# Side-chain choices in a minibinder against Apibacter TonB

A phenylalanine on a helix is the landmark of this site on TonB from Apibacter. Beside the helix lie a loop and a β-strand, and the strand leads into an extended tail. The starting binder, 77 residues long, reaches from the helix to the tail.

Target sequence: MLRKTIHTFISYLTVILLINSLNAQEFKKASHTNKIYEPSQVRIKGEYEGGKQQLFKILSSNLEYPTKALQNHIQGKVIVKFIIEKNGTITNFEILKDIGYQCADEIIRVLKKTQARWNSAKINKKRVRSYYILQVNFKIPSDQSKPYIQDDNN

Starting binder: MPEIRMLMMLEIRDDGILHVFIFEITHSDGTVERETVSVRPNGTQILRIRDGDDVWDLVVTVSADGSFRFPLRRVRR

All structures and changes in binding described here are computed predictions, with nothing measured at the bench. Every substitution is in the binder, and each design is built on the best design so far.

## The helix and its neighboring loop

D14Q/F68E changes binder Asp14, which forms a salt bridge with target Lys52, and binder Phe68, which has no consistent partner. The design ranks far lower. The prediction cannot place it reliably, so there are no new contacts to read. Losing the salt bridge could be responsible, as could putting a charge where a hydrophobic ring may support the binder's fold.

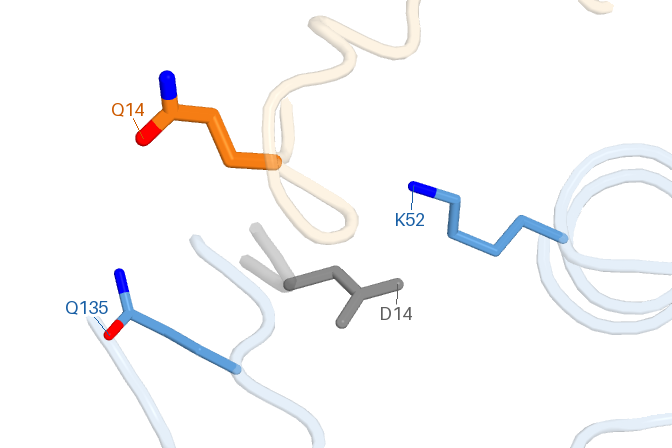
D14Q, overlaid on the earlier design's pose near target Lys52 and Gln135, with the old side chain gray, the new one orange and target residues blue. The close-ups each come from a single predicted structure, whose polar contacts are dashed; the discussion ignores those that don't recur across predictions.

M8Y replaces a methionine in the binder's first strand that only grazes target Leu63, Tyr65 and Lys139. This design comes out far ahead in the prediction and is carried forward. The tyrosine rests against target Tyr65 and Leu70, while binder Ile12 gains contact with target Ser60. A broad, rigid ring probably covers this hydrophobic patch better than a flexible chain.

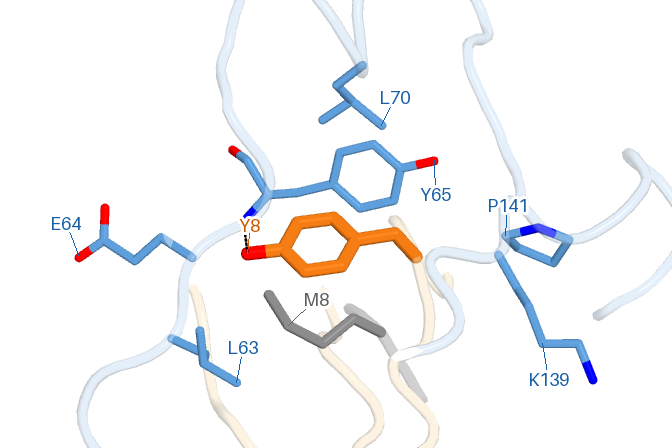
M8Y among target Leu63, Tyr65, Leu70 and Lys139.

## The target's tail

R74S shortens an arginine that brushes target Gln150 and Asp152. The ranking hardly moves, and the arginine stays. Serine keeps only a faint contact with Asp152, suggesting that the long, charged side chain contributes little.

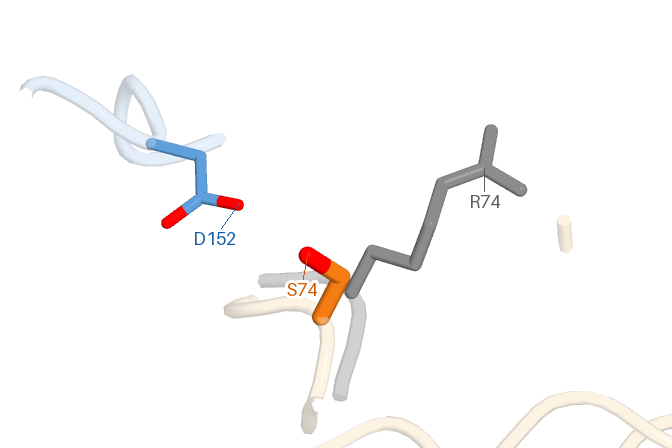
R74S beside target Asp152.

F70L alters a binder loop residue lying against target Ser145, Lys146 and Pro147. The design is predicted to bind more tightly and becomes the best so far. Leucine keeps the Pro147 contact, and its backbone hydrogen-bonds to that of target Tyr148. Binder Phe68 now meets Ser145, and binder Ser38 hydrogen-bonds to target Ser60. The smaller side chain may let the two backbones settle closer together.

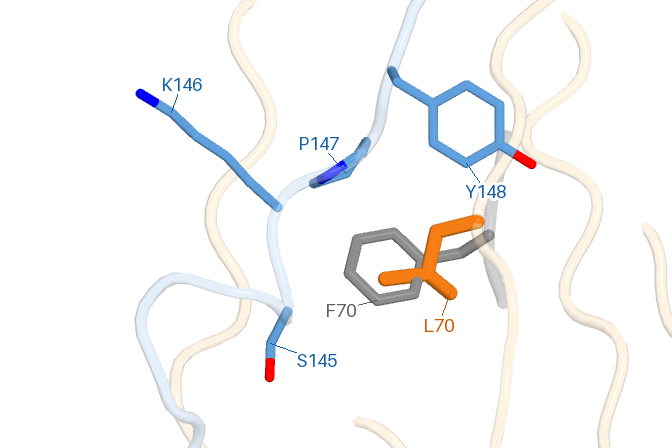
F70L with target Ser145, Lys146, Pro147 and Tyr148.

## The paired strands and the helix face

In M9Q/I17Y, the outgoing methionine touches target Lys139 and Pro141 and shares a backbone hydrogen bond with Lys139, while the isoleucine just reaches target Phe56. The pair ranks lower and is dropped. Binder Gln9 keeps the Lys139 interactions but loses Pro141, and binder Tyr17 finds no lasting partner. Binder Ile12 also loses target Ser60 and Leu63, and binder Asp14 no longer nestles against target Lys52. Despite new contacts elsewhere, the fit along the helix seems to loosen, and either substitution could be the cause.

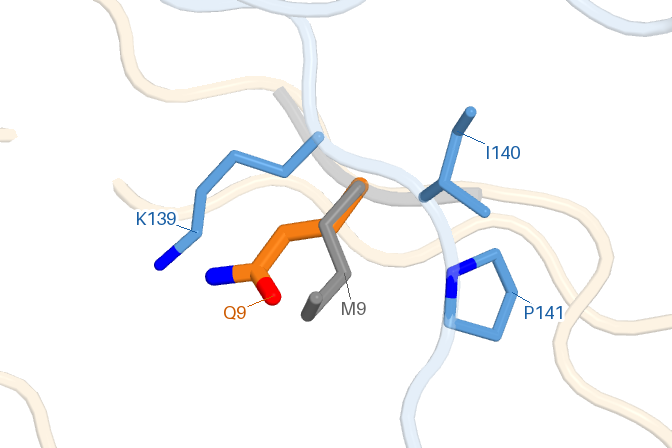
M9Q next to target Lys139, Ile140 and Pro141.

L10F/G16E replaces a leucine seated against target Leu63, Val136 and Phe138, along with a loop glycine that skims target Phe56. It ranks higher, and both substitutions are kept. Binder Phe10 retains the leucine's partners and adds target Glu64 and Tyr65, while binder Glu16 lies against target Lys52. Binder Glu11 loses its salt bridge to target Lys139, and binder Tyr8 its hydrogen bond to the Tyr65 backbone. Either new side chain could supply the gain, and this design alone cannot separate them.

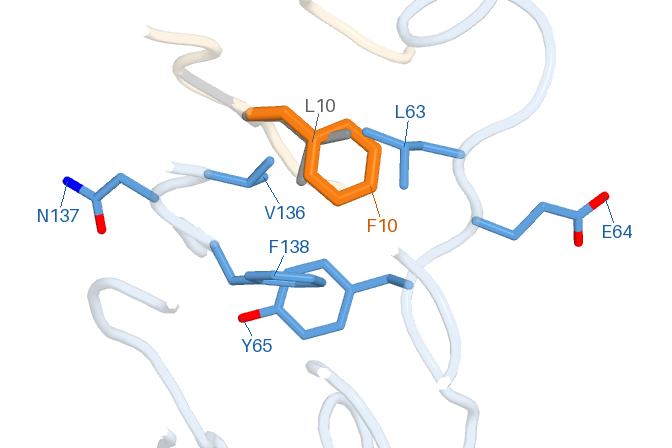
L10F surrounded by target Leu63, Glu64, Tyr65, Val136 and Phe138.

## The strand alongside the tail

R74N changes an arginine that has no consistent target contact in the best design so far. Predicted binding is essentially unchanged, so the substitution is not kept. Asparagine finds no partner either, as expected at the fringe of an interface.

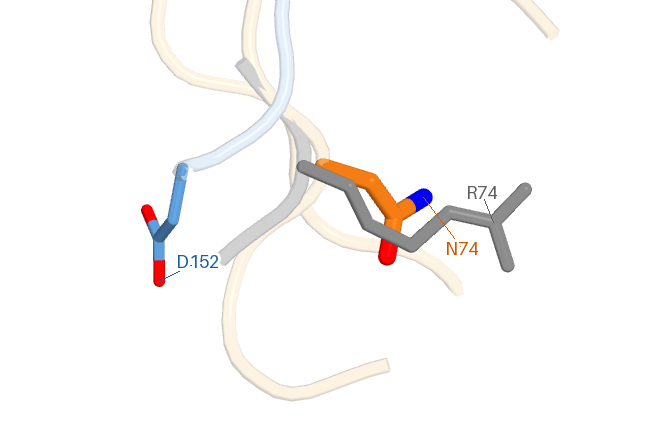
R74N near target Asp152.

P71V removes a proline resting on target Tyr148 and Gln150. The design comes out level, and proline remains. Valine makes only glancing contacts, and binder Arg73 loses its hydrogen bond to Gln150. Binder Leu72, however, meets target Pro147, and binder Arg74 forms a salt bridge with target Asp151, so the gains and losses may cancel.

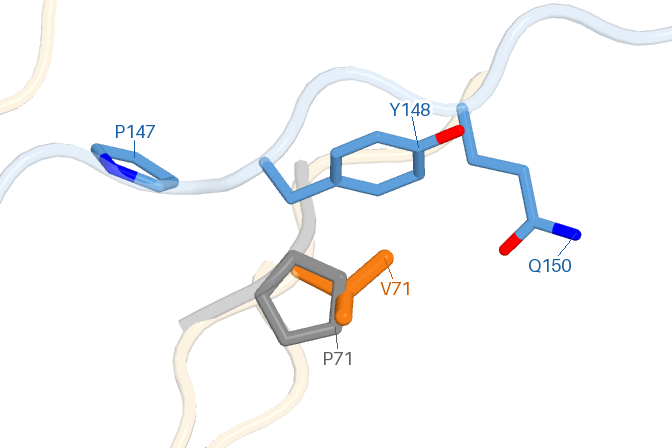
P71V alongside target Pro147, Tyr148 and Gln150.

## The binder's first strand and the turn beyond it

I12M swaps an isoleucine that sits against target Phe56, Leu59, Ser60 and Leu63. The result is predicted to bind more weakly and is set aside. Methionine keeps the helix contacts but trades Leu63 for target Val136. The compact, β-branched isoleucine probably fits this surface better, and its shape also tends to favor a strand.

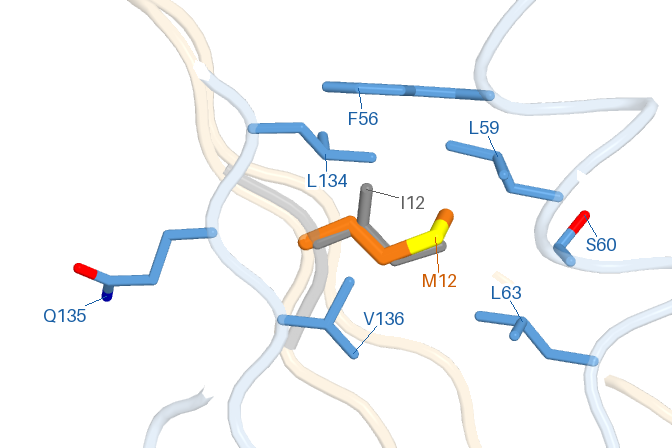
I12M with target Phe56, Leu59, Ser60, Leu63 and Val136.

Y8E puts an acid in place of the ring covering target Tyr65 and Leu70. It falls far behind in the prediction, so tyrosine stays. Glutamate still reaches Tyr65 but loses target Leu70, and a carboxylate is likely a poor match for this hydrophobic surface.

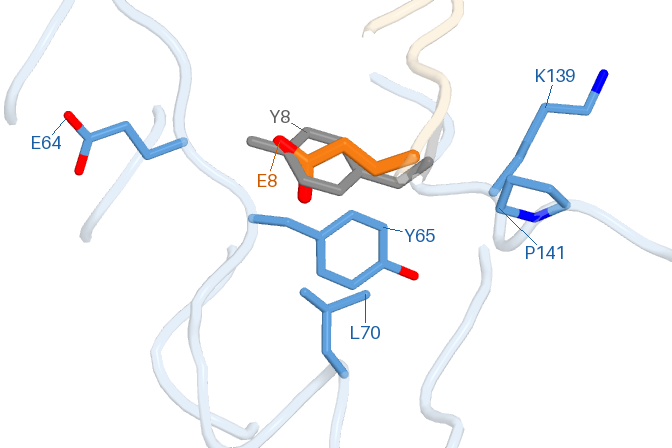
Y8E facing target Glu64, Tyr65 and Leu70.

M6Q/F68Y makes two binder residues more polar: Met6, which touches target Pro141, and Phe68, which touches target Ser145. The design ranks about the same and is not carried forward. Both contacts survive, and the new tyrosine hydrogen-bonds to Ser145. Such a bond may gain little if it merely replaces bonds to water.

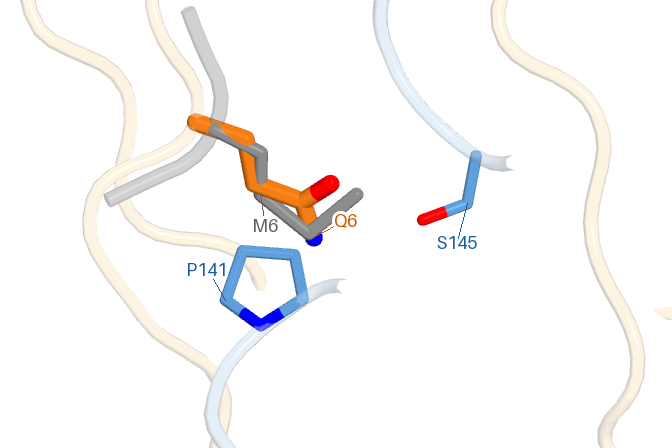
M6Q near target Pro141 and Ser145.

E16F/R76P replaces the glutamate lying against target Lys52 and an arginine with no regular partner. The prediction shows no real difference, and neither substitution is adopted. Binder Phe16 spreads over target Lys52, Gln53 and Phe56, while the proline grazes target Asn153. Binder Asp15 loses its salt bridge to Lys52, which may offset the wider contact.

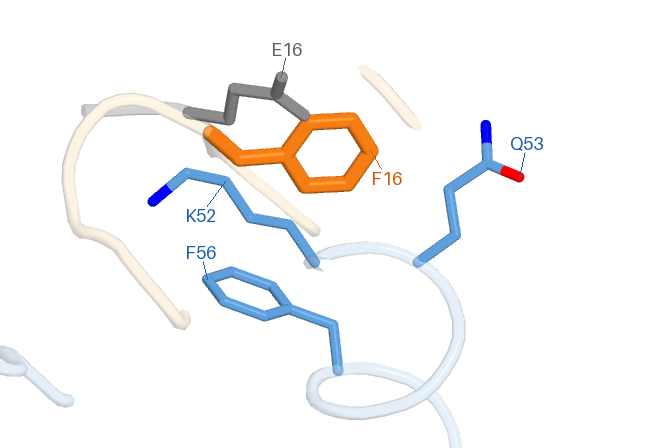
E16F beside target Lys52, Gln53 and Phe56.

Y8G strips away the side chain that meets target Tyr65 and Leu70. Predicted binding is far weaker, and the design is discarded. Glycine makes only faint contact with target Tyr65, Lys139 and Pro141. Binder Glu11 regains its salt bridge to Lys139, but that apparently cannot make up for leaving the patch uncovered. Together with the methionine and glutamate results, this points to a need for a broad, largely nonpolar side chain.

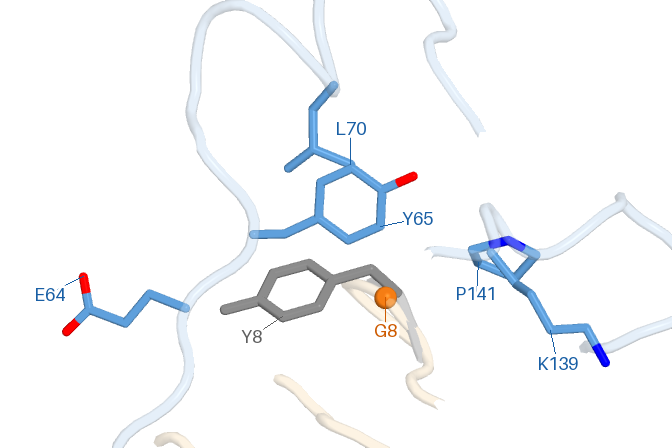
Y8G with target Tyr65, Leu70, Lys139 and Pro141.

E11Y changes a residue whose backbone hydrogen-bonds to that of target Asn137. The design ranks lower, leaving glutamate in place. Tyrosine preserves the bond and adds contact with Asn137 and target Lys139, so the contacts do not explain the drop. One possibility is that an acid near Lys139 helps even without a steady salt bridge.

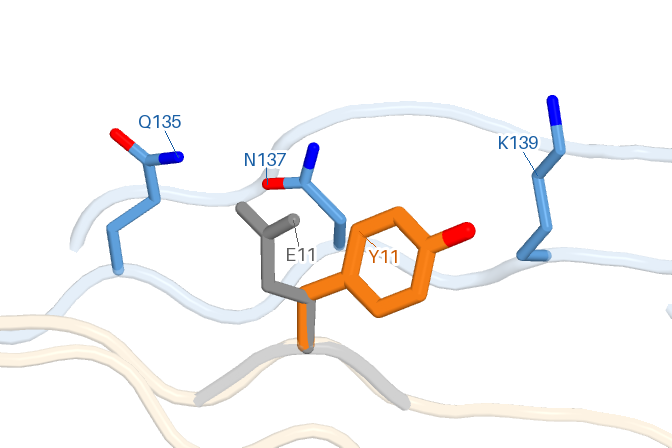
E11Y across from target Gln135, Asn137 and Lys139.

F10L restores the starting leucine where phenylalanine touches target Leu63, Glu64, Tyr65, Val136 and Phe138. The two designs rank about equally, and phenylalanine is retained. Leucine gives up Glu64 and Tyr65, while binder Glu16 and Arg40 pick up target Phe56. Since the ring can go at little cost, G16E probably accounts for much of the gain from L10F/G16E.

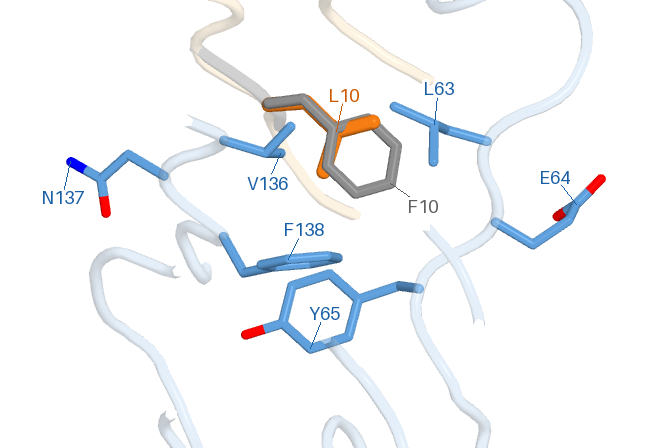
F10L among target Leu63, Glu64, Tyr65, Val136 and Phe138.

## The rim of the interface

I17T replaces an isoleucine in light contact with target Phe56. The ranking holds steady, and the substitution is not taken up. Threonine brushes the same ring, although binder Arg13 no longer leans on target Gln135. Binder position 17 seems to contribute little directly.

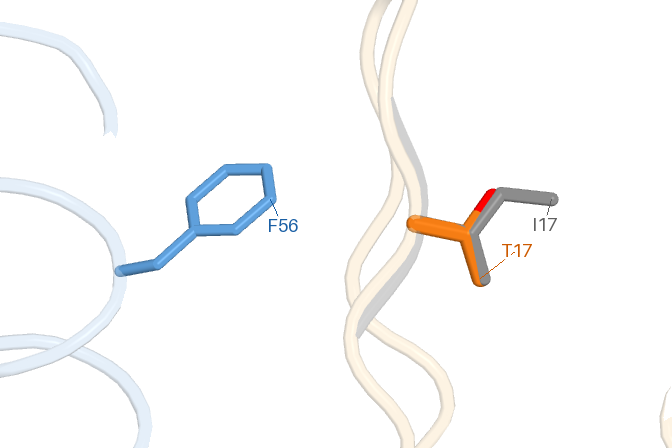
I17T near target Phe56.

M6Q, this time alone, changes the methionine resting on target Pro141. It comes out even with the best design so far, which keeps its methionine. Glutamine makes the same contact, suggesting that a polar chain of similar length serves equally well.

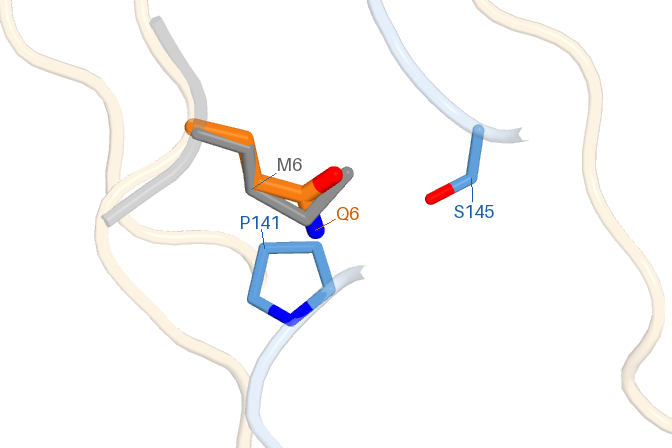
M6Q with target Pro141 and Ser145.

R73H exchanges an arginine that lies along target Gln150 and hydrogen-bonds to it. Predicted binding is about the same, and arginine stays. Histidine only skims Gln150, so that hydrogen bond appears dispensable.

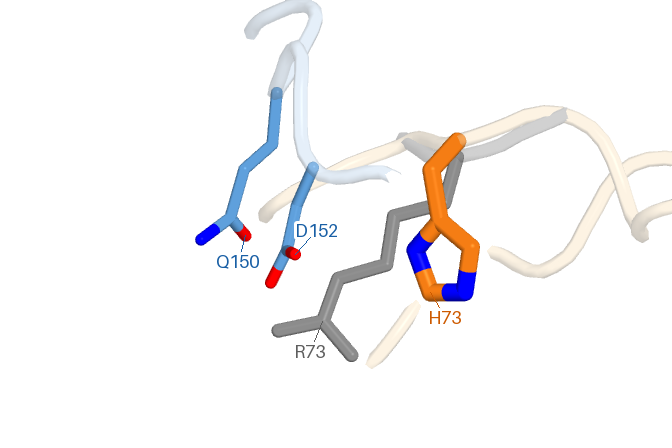
R73H beside target Gln150 and Asp152.

## The whole interface

The best design overall carries M8Y/L10F/G16E/F70L. It ranks far higher than the starting binder, and its interface is predicted with confidence.

Final binder: MPEIRMLYMFEIRDDEILHVFIFEITHSDGTVERETVSVRPNGTQILRIRDGDDVWDLVVTVSADGSFRLPLRRVRR

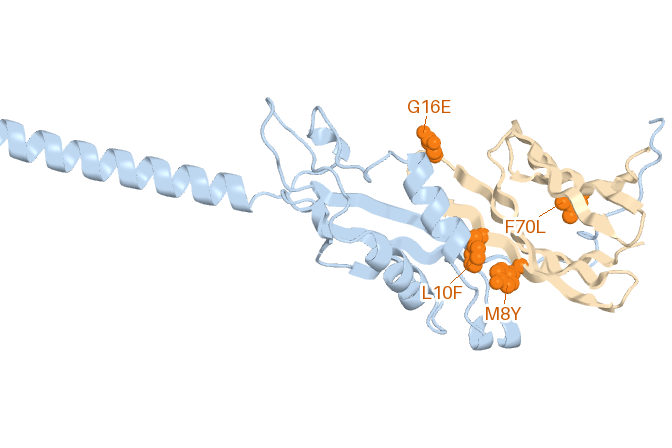
The final complex, with the target pale blue, the binder pale orange and the side chains that differ from the start as orange spheres.

The predictions favor a binder that pairs backbone to backbone with two stretches of TonB. Binder residues 9, 11 and 13 bond to target Lys139, Asn137 and Gln135, and binder residues 70 and 72 hold the tail at target Tyr148 and Gln150. At binder position 70, leucine is preferred over phenylalanine.

The clearest side-chain preferences lie along the binder's first strand. Position 8 favors tyrosine over the patch formed by target Tyr65 and Leu70, position 10 accepts either leucine or phenylalanine, and position 12 favors isoleucine against the helix. In the following turn, the best design keeps binder Asp14 and Asp15 paired with target Lys52. Binder position 16 seems to benefit from a side chain that reaches this lysine, whether acidic or aromatic.

Binder positions 6, 71, 73 and 74 tolerate the substitutions tried, as does position 17 with threonine. The predictions argue against methionine, glutamate or glycine at position 8, methionine at 12 and tyrosine at 11. They also disfavor D14Q/F68E and M9Q/I17Y, although the loss in those pairs cannot be assigned to a single substitution.